Mutating a minibinder against bacterial citrate lyase acyl carrier protein

Target sequence: MRIVKKAQAGTMQSSDLMVFVEPGDDLSVEIESTVKKQFEHLIRQKIDQVLASQGVTAGTVRVTDRGALDYAIEARLETALKRGGEG

Starting binder, a 63-residue minibinder: SELPILKKEYKRYKENYEEHKKERESLAKQGSAGPESEELDIILRILKQALAELEQEIKEEES

This is the structural model for those sequences.
């Protein structure tokens, strides 16, 4: 799938996250999180897994995490991609 | 043993599943369809899969 417009999903509540996506020429993933630095790579791994599963190779993905569980990362990112994607 | 950790995670995910399911049922009762119900359907699908995976891990640890 391809990101064709700006979109967002999620909340800034505890144990949740906000995901913003927008079109771009290269794939850019930006993460801001309240978790300890040694756990940030686990958030990135999950984001990368979802992007790969959806076939996303370009665009900007910005995540503001407040300690989200893995299912929330997956759900909010999939929703944002659906809202900003085409086909 | 990883079993206490897995069971705690299962309980937490189950509670979240039931909460979102109640929200989804409330929207359906109102006859509402739209962006809110679509996001809840995505959440419930992913939670259901995560719960199934946790159940399998717990079974493997108990055997």
């Amino acid at each position: 799938m391809r990101i064709v417009k700006k979109a967002q999903a999620g909340t800034m509540q505890s144990s949740d996250l906000m995901v913003f996506v927008e079109p771009g020429d290269d794939l850019s993933v930006e993460i801001e999180s309240t978790v300890k630095k040694q756990f940030e790579h686990l958030i990135r791994q999950k984001i990368d897994q979802v992007l790969a599963s959806q076939g996303v190779t370009a665009g900007t993905v910005r995540v503001t995490d407040r300690g989200a569980l893995d299912y929330a990362i997956e759900a909010r990112l999939e929703t944002a991609l659906k809202r900003g994607g085409e086909g | 043993s990883e079993l206490p950790i897995l069971k705690k995670e299962y309980k937490r995910y189950k509670e979240n599943y039931e909460e979102h399911k109640k929200e989804r049922e409330s929207l359906a009762k109102q006859g509402s369809a739209g962006p809110e119900s679509e996001e809840l359907d995505i959440i419930l699908r992913i939670l259901k899969q995560a719960l199934a995976e946790l159940e399998q891990e717990i079974k493997e640890e108990e055997s």

All structures and binding changes here are computed predictions, not measurements.

1. The starting binder is the first working design, and its Arg12, on helix 1, rests against the target's Leu69. Is a variant with tryptophan in place of Arg12 worth pursuing? No, it is predicted to bind far worse. No reliable bound arrangement emerges, perhaps because the rigid indole is too bulky beside that target loop.

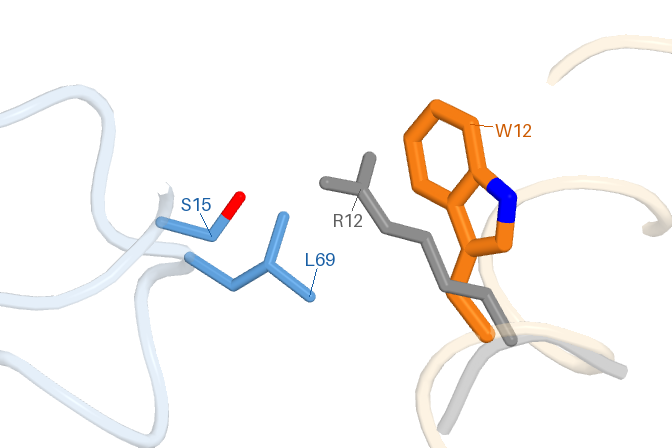
Tryptophan in place of binder Arg12, with the old side chain gray, the new one orange and target Ser15 and Leu69 blue. In every panel, a dashed line is a polar contact in that particular model; the description keeps to bonds found in a majority of the models.

2. The binder's Asn16 and Leu47 touch target Tyr71, Glu39 forms salt bridges with target Arg76 and Arg83, and Arg45 forms one with target Glu78. Would aspartate in place of Asn16, Glu39 and Leu47, with valine in place of Arg45, improve the working design? No, a large setback is predicted, with no dependable docking. Lost charge pairing and new acids beside an aromatic ring could both contribute.

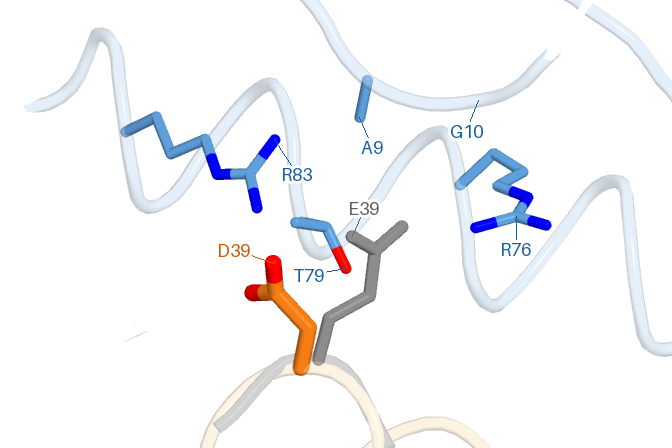
Aspartate in place of binder Glu39, overlaid on the earlier pose, with target Arg76, Thr79 and Arg83.

3. Binder Arg12 touches target Leu69, Asn16 hydrogen-bonds to target Tyr71, and His20 and Pro35 graze target Tyr71 and Arg83, respectively. What should methionine in place of Arg12, alanine in place of Asn16, tyrosine in place of His20 and tryptophan in place of Pro35 do to binding? Probably nothing, by the prediction. Met12 makes no lasting contact, Ala16 and Tyr20 lie against target Tyr71, Tyr20 hydrogen-bonds to target Arg76, and Trp35 covers target Arg83. Gains may offset losses, and the working design stays.

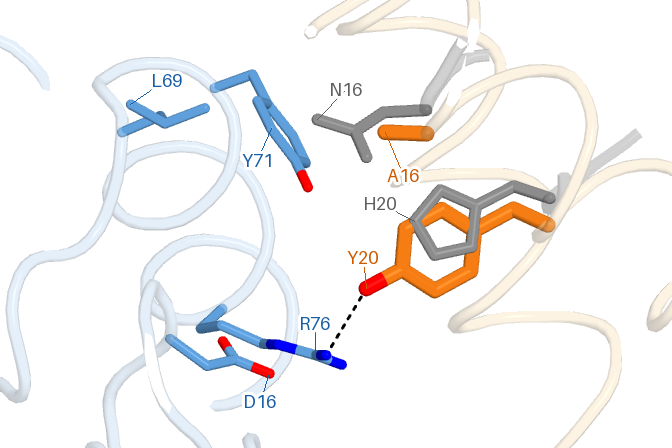
Alanine in place of binder Asn16 and tyrosine in place of His20, with target Asp16, Leu69, Tyr71 and Arg76.

4. Binder Tyr13 lies against target Leu69 and Tyr71, Asn16 bonds to that tyrosine, Pro35 skims target Arg83, and Glu39 pairs with target Arg76 and Arg83. Is it worth pursuing histidine in place of Tyr13, isoleucine in place of Asn16, tryptophan in place of Pro35 and glutamine in place of Glu39? No, predicted binding is worse. His13 only brushes its partners, while Ile16 and Trp35 make packing contacts. Gln39 hydrogen-bonds to target Arg76 but cannot form salt bridges, a plausible part of the cost.

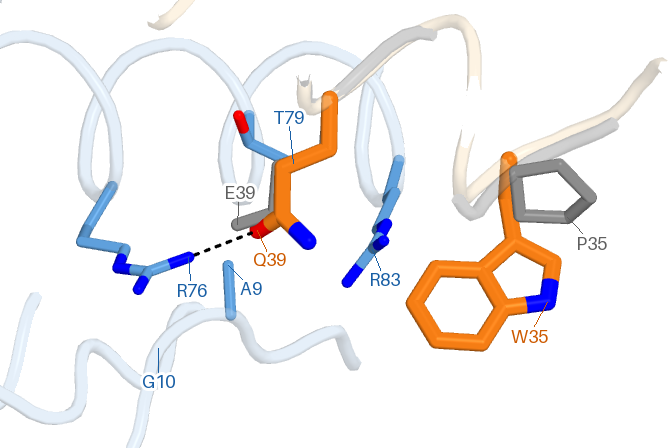
Glutamine in place of binder Glu39 and tryptophan in place of Pro35, with target Arg76, Thr79 and Arg83.

5. Binder Arg12 still rests on target Leu69. Would isoleucine in place of Arg12 improve the working design? Yes, an improvement is predicted, and this variant becomes the working design. Ile12 hardly reaches the leucine, so contacts do not explain the gain. A compact, uncharged side chain may simply fit this edge more easily.

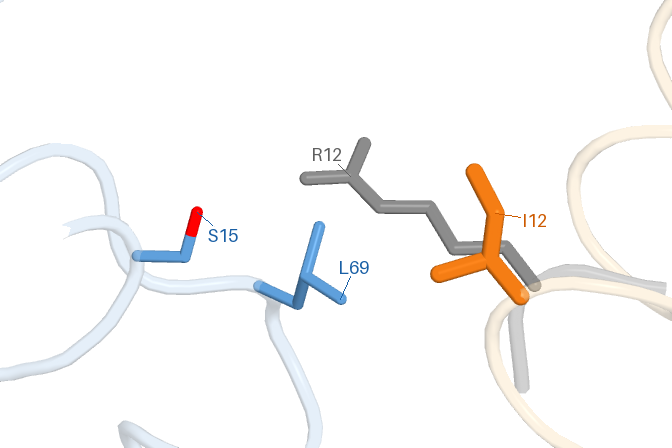
Isoleucine in place of binder Arg12, with target Ser15 and Leu69.

6. Binder Ile46, on helix 2, sits against Tyr71, Glu74 and Ala75 of a target helix. What would you expect from histidine in place of Ile46? Essentially no change is predicted, so the mutation is not kept. His46 hydrogen-bonds to target Glu74 and Glu78, and binder Ile43 picks up target Tyr71. However, binder Tyr13 loses that ring and Pro35 loses a backbone hydrogen bond to target Arg83, which may cancel the benefit.

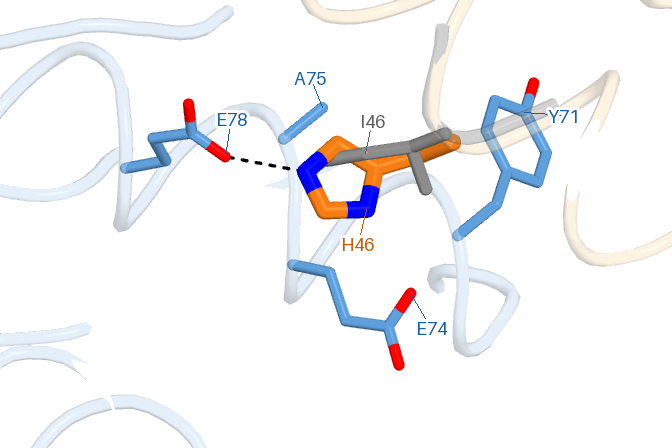
Histidine in place of binder Ile46, with target Tyr71, Glu74, Ala75 and Glu78.

7. Binder Glu38 just reaches target Lys82. Is aspartate in place of Glu38 worth pursuing? Not for binding, which is predicted to stay about the same. Asp38 keeps the charge and the glancing contact, suggesting that length matters little here, although binder Pro35 and Ile43 each lose a contact.

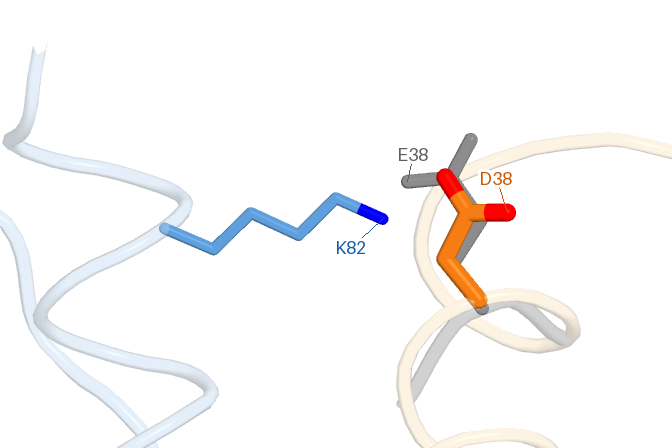
Aspartate in place of binder Glu38, with target Lys82.

8. Binder Asn16 and Leu47 contact target Tyr71, Glu39 pairs with two target arginines, and Ile42 nestles against target Ala75, Glu78 and Thr79. Would phenylalanine in place of Asn16, glutamine in place of Glu39, methionine in place of Ile42 and tryptophan in place of Leu47 improve the working design? No, the predicted setback is large, and the binder's placement becomes uncertain. Two big rings may crowd the target's tyrosine just as the salt bridges disappear.

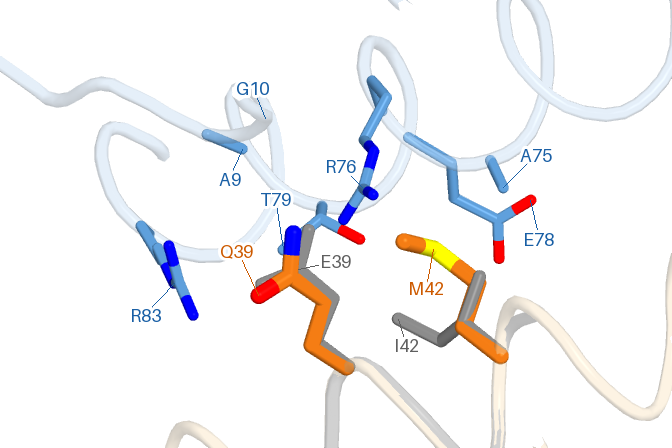
Glutamine in place of binder Glu39 and methionine in place of Ile42, overlaid on the earlier pose, with target Ala75, Arg76, Glu78, Thr79 and Arg83.

9. Binder Glu38 and Glu39 face the target's Lys82, Arg76 and Arg83, while Ile46 and Leu47 touch its Tyr71. How should binding respond to asparagine in place of Glu38, tyrosine in place of Glu39, valine in place of Ile46 and isoleucine in place of Leu47? It is predicted to weaken sharply, leaving no trustworthy complex. Removing both acids opposite a basic patch is a likely contributor, though no mutation is isolated.

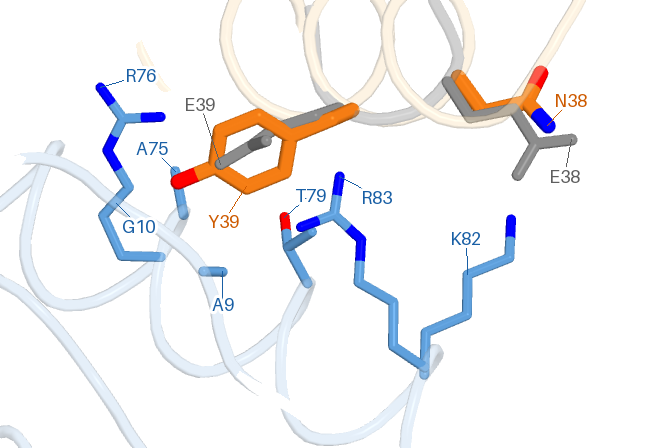
Tyrosine in place of binder Glu39 and asparagine in place of Glu38, overlaid on the earlier pose, with target Arg76, Thr79, Lys82 and Arg83.

10. Binder Tyr13 and Leu47 lean on target Tyr71, and Glu39 and Arg45 supply salt bridges. Is it worth pursuing phenylalanine in place of Tyr13, aspartate in place of Glu39, lysine in place of Arg45 and valine in place of Leu47? No, predicted binding is far worse, without a convincing bound structure. Each mutation is conservative, but each trims a side chain, so reach may matter as well as chemistry.

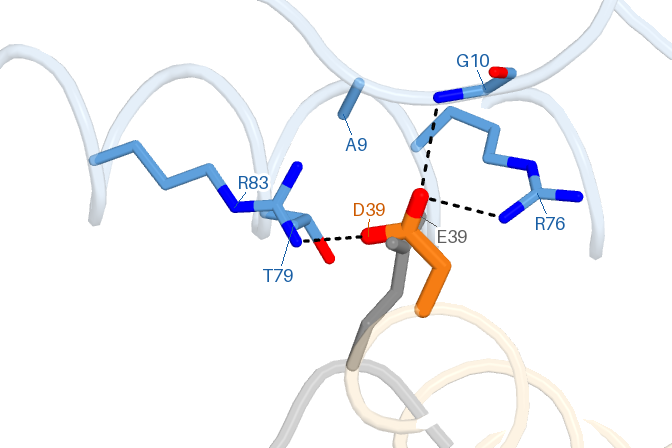
Aspartate in place of binder Glu39, with target Arg76, Thr79 and Arg83.

11. Binder Ile42 fits against target Ala75, Glu78 and Thr79. Would phenylalanine in place of Ile42 improve the working design? No, this one mutation brings a large predicted setback and no settled binding position. The helices probably lie too close here to admit an aromatic ring.

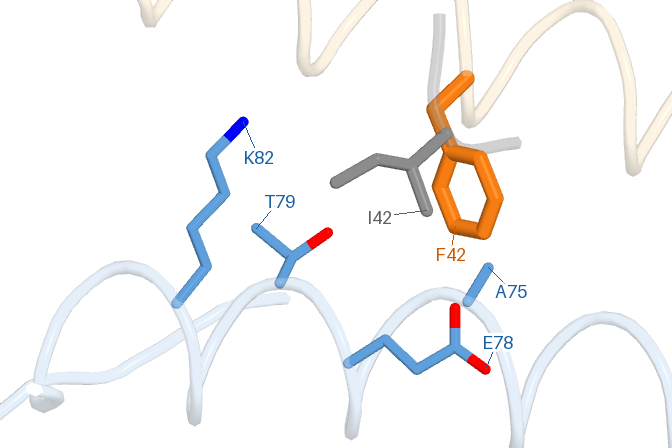
Phenylalanine in place of binder Ile42, with target Ala75, Glu78, Thr79 and Lys82.

12. Binder Arg45 forms a salt bridge with target Glu78. What should glutamine in place of Arg45 do to binding? Weaken it greatly, according to the prediction. Shorter and neutral, Gln45 holds no lasting contact with the target. Since nothing else is mutated, the charge pair appears to be an important anchor.

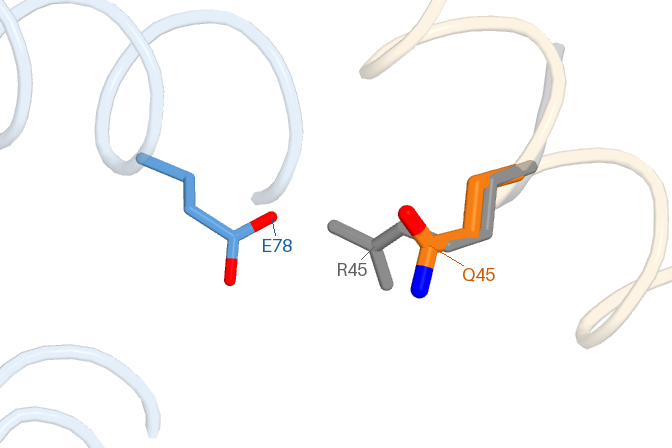
Glutamine in place of binder Arg45, with target Glu78.

13. Binder Glu9 and Glu53 have no regular target partners, Ile43 touches target Ala75, and Ile46 touches target Tyr71, Glu74 and Ala75. Is it worth pursuing lysine in place of Glu9, leucine in place of Ile43, histidine in place of Ile46 and arginine in place of Glu53? Yes, it is predicted to bind better, and all four mutations join the working design. Lys9 forms a salt bridge with target Asp70, and Arg53 with target Glu74. Leu43 spans target Tyr71, Ala75 and Arg76, while His46 hydrogen-bonds to target Glu74 and Glu78. Binder Tyr13 gains a hydrogen bond to target Asp70, though Asn16 loses its packing against target Tyr71. Better charge matching with this acidic stretch is a plausible reason, but the credit belongs to the set, and His46 alone made no clear difference.

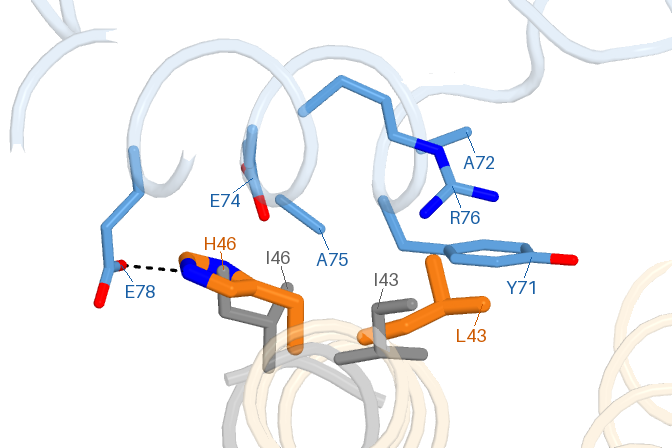
Histidine in place of binder Ile46 and leucine in place of Ile43, with target Tyr71, Ala72, Glu74, Ala75, Arg76 and Glu78.

14. Binder Tyr13 now covers target Leu69, Asp70 and Tyr71, Asn16 and Leu47 also meet that tyrosine, and Glu38 pairs with target Lys82. Would leucine in place of Tyr13, glycine in place of Asn16, and valine in place of both Glu38 and Leu47 improve the working design? No, a large setback is predicted. Leu13 and Val47 touch only target Tyr71, Gly16 loses contact, Val38 meets target Lys82 without a charge, and binder Lys9 lets go of target Asp70. Losing so many polar links probably explains the drop.

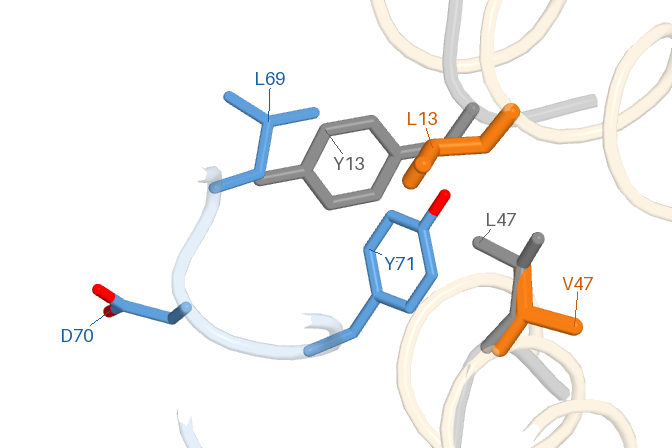
Leucine in place of binder Tyr13 and valine in place of Leu47, with target Leu69, Asp70 and Tyr71.

15. Binder Pro4 has no regular target contact, Asn16 and Leu47 meet target Tyr71, and His46 bonds to target Glu74 and Glu78. What would you expect from alanine in place of both Pro4 and Leu47, glutamine in place of Asn16 and asparagine in place of His46? Weaker binding is predicted. Gln16 and Ala47 still reach the tyrosine, and binder His20 and Glu38 gain contacts with target Tyr71 and Arg83, respectively. But Asn46 bonds only to target Glu78, and binder Lys9 loses target Asp70, which may outweigh those gains.

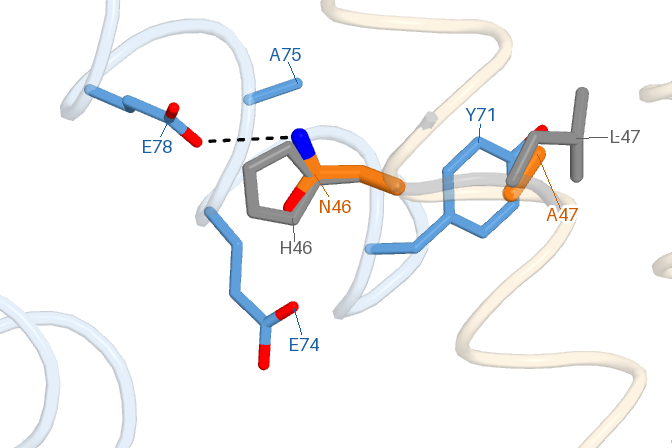
Asparagine in place of binder His46 and alanine in place of Leu47, with target Tyr71, Glu74, Ala75 and Glu78.

16. Binder Lys14, on helix 1, has no consistent contact with the target. Is leucine in place of Lys14 worth pursuing? Not for binding, as the prediction is about unchanged. Leu14 finds no partner either, presumably because the position lies outside the interface.

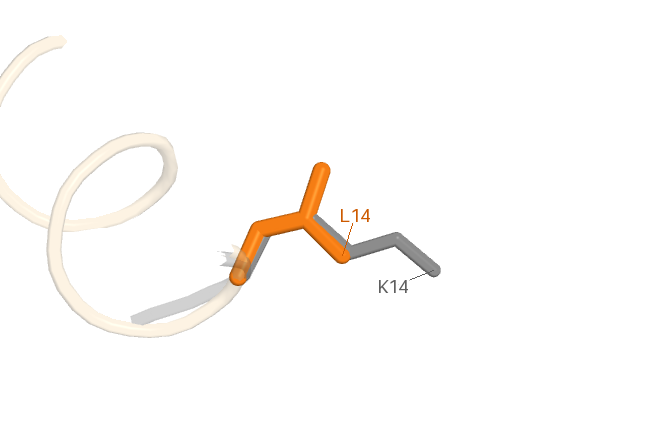
Leucine in place of binder Lys14, with no target residue close enough to show.

17. Binder Glu39 now pairs with target Arg83 and bonds to the backbone of target Gly10, Ile42 sits against the target helix, and Asn16 and Leu47 meet target Tyr71. Would glutamine in place of both Asn16 and Glu39, threonine in place of Ile42 and phenylalanine in place of Leu47 improve the working design? No, the predicted setback is large, with no credible docking. A lost charge and a polar group at a snug packing site may share the blame.

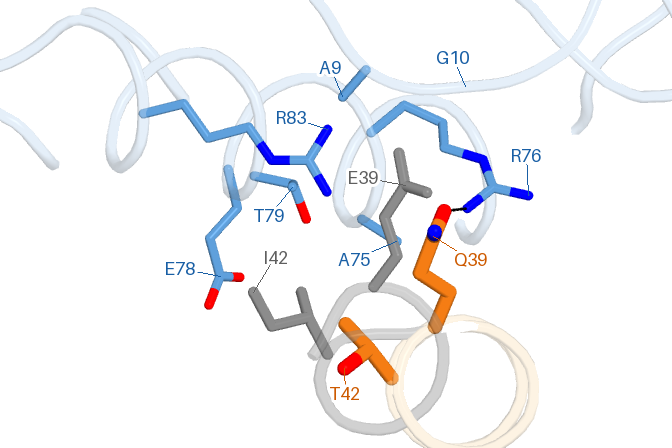
Glutamine in place of binder Glu39 and threonine in place of Ile42, with target Gly10, Ala75, Glu78, Thr79 and Arg83.

18. Those four binder residues keep the same contacts in the working design. How should binding respond to serine in place of Asn16, glutamine in place of Glu39, valine in place of Ile42 and tyrosine in place of Leu47? It is predicted to fall steeply, and the complex is again unresolved. Keeping position 42 hydrophobic is not enough here. As in variants 8 and 17, a neutral residue 39 accompanies an aromatic residue 47, so their effects cannot be separated.

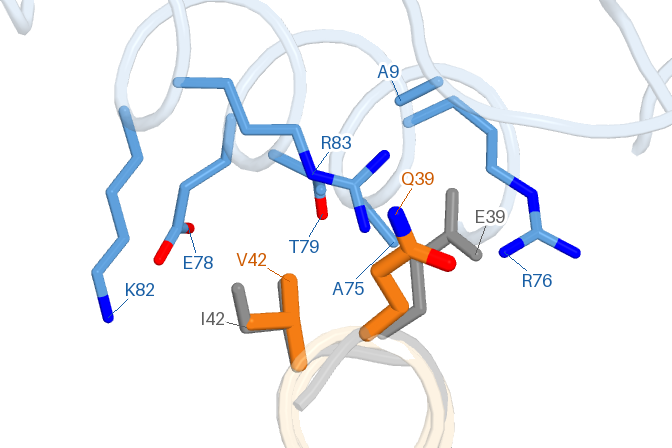
Glutamine in place of binder Glu39 and valine in place of Ile42, overlaid on the earlier pose, with target Ala75, Glu78, Thr79 and Arg83.

19. Binder Asn16, Leu43 and Leu47 surround target Tyr71, and Glu38 pairs with target Lys82. Is it worth pursuing glutamate in place of Asn16, methionine in place of Leu43, and lysine in place of both Glu38 and Leu47? No, it is predicted to bind far worse and finds no reliable placement. Lys38 would face a like charge, and new charges around the tyrosine could disrupt its packing.

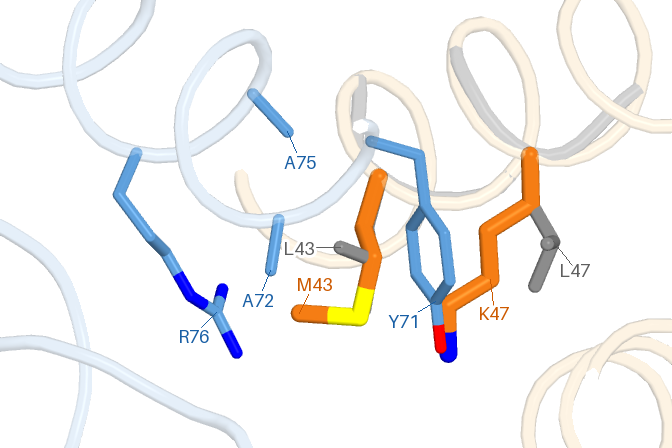
Methionine in place of binder Leu43 and lysine in place of Leu47, overlaid on the earlier pose, with target Tyr71, Ala72, Ala75 and Arg76.

The best design overall is variant 13, which carries Lys9, Ile12, Leu43, His46 and Arg53. It has a confidently modelled interface and is predicted to bind far better than the starting binder.

Its sequence: SELPILKKKYKIYKENYEEHKKERESLAKQGSAGPESEELDILLRHLKQALARLEQEIKEEES

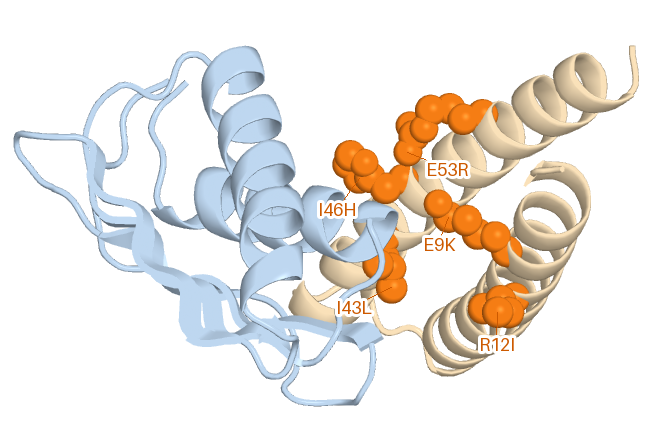
The final complex, with the target pale blue, the binder pale orange and side chains that differ from the start as orange spheres.

The predictions favor a binder with a closely fitted hydrophobic center. Binder Ile42 and Leu43 cover the target helix around Ala75, while Tyr13, Asn16, Leu43 and Leu47 surround the target's Tyr71. Medium aliphatic side chains suit binder positions 42, 43 and 47, and compact isoleucine suits position 12.

Around that center, the predictions favor complementary charges. Binder Lys9, Arg53 and Arg45 meet target Asp70, Glu74 and Glu78, respectively, with Tyr13 and His46 adding hydrogen bonds to those acids. Binder Glu38 and Glu39 meet target Lys82 and Arg83.

The clearest things to avoid, each predicted to be costly alone, are tryptophan at binder position 12, phenylalanine at 42 and neutral glutamine at 45. Every variant that replaces binder Tyr13, Glu39 or Leu47 is also predicted to bind worse, but always alongside other mutations, so the case for keeping each is less direct.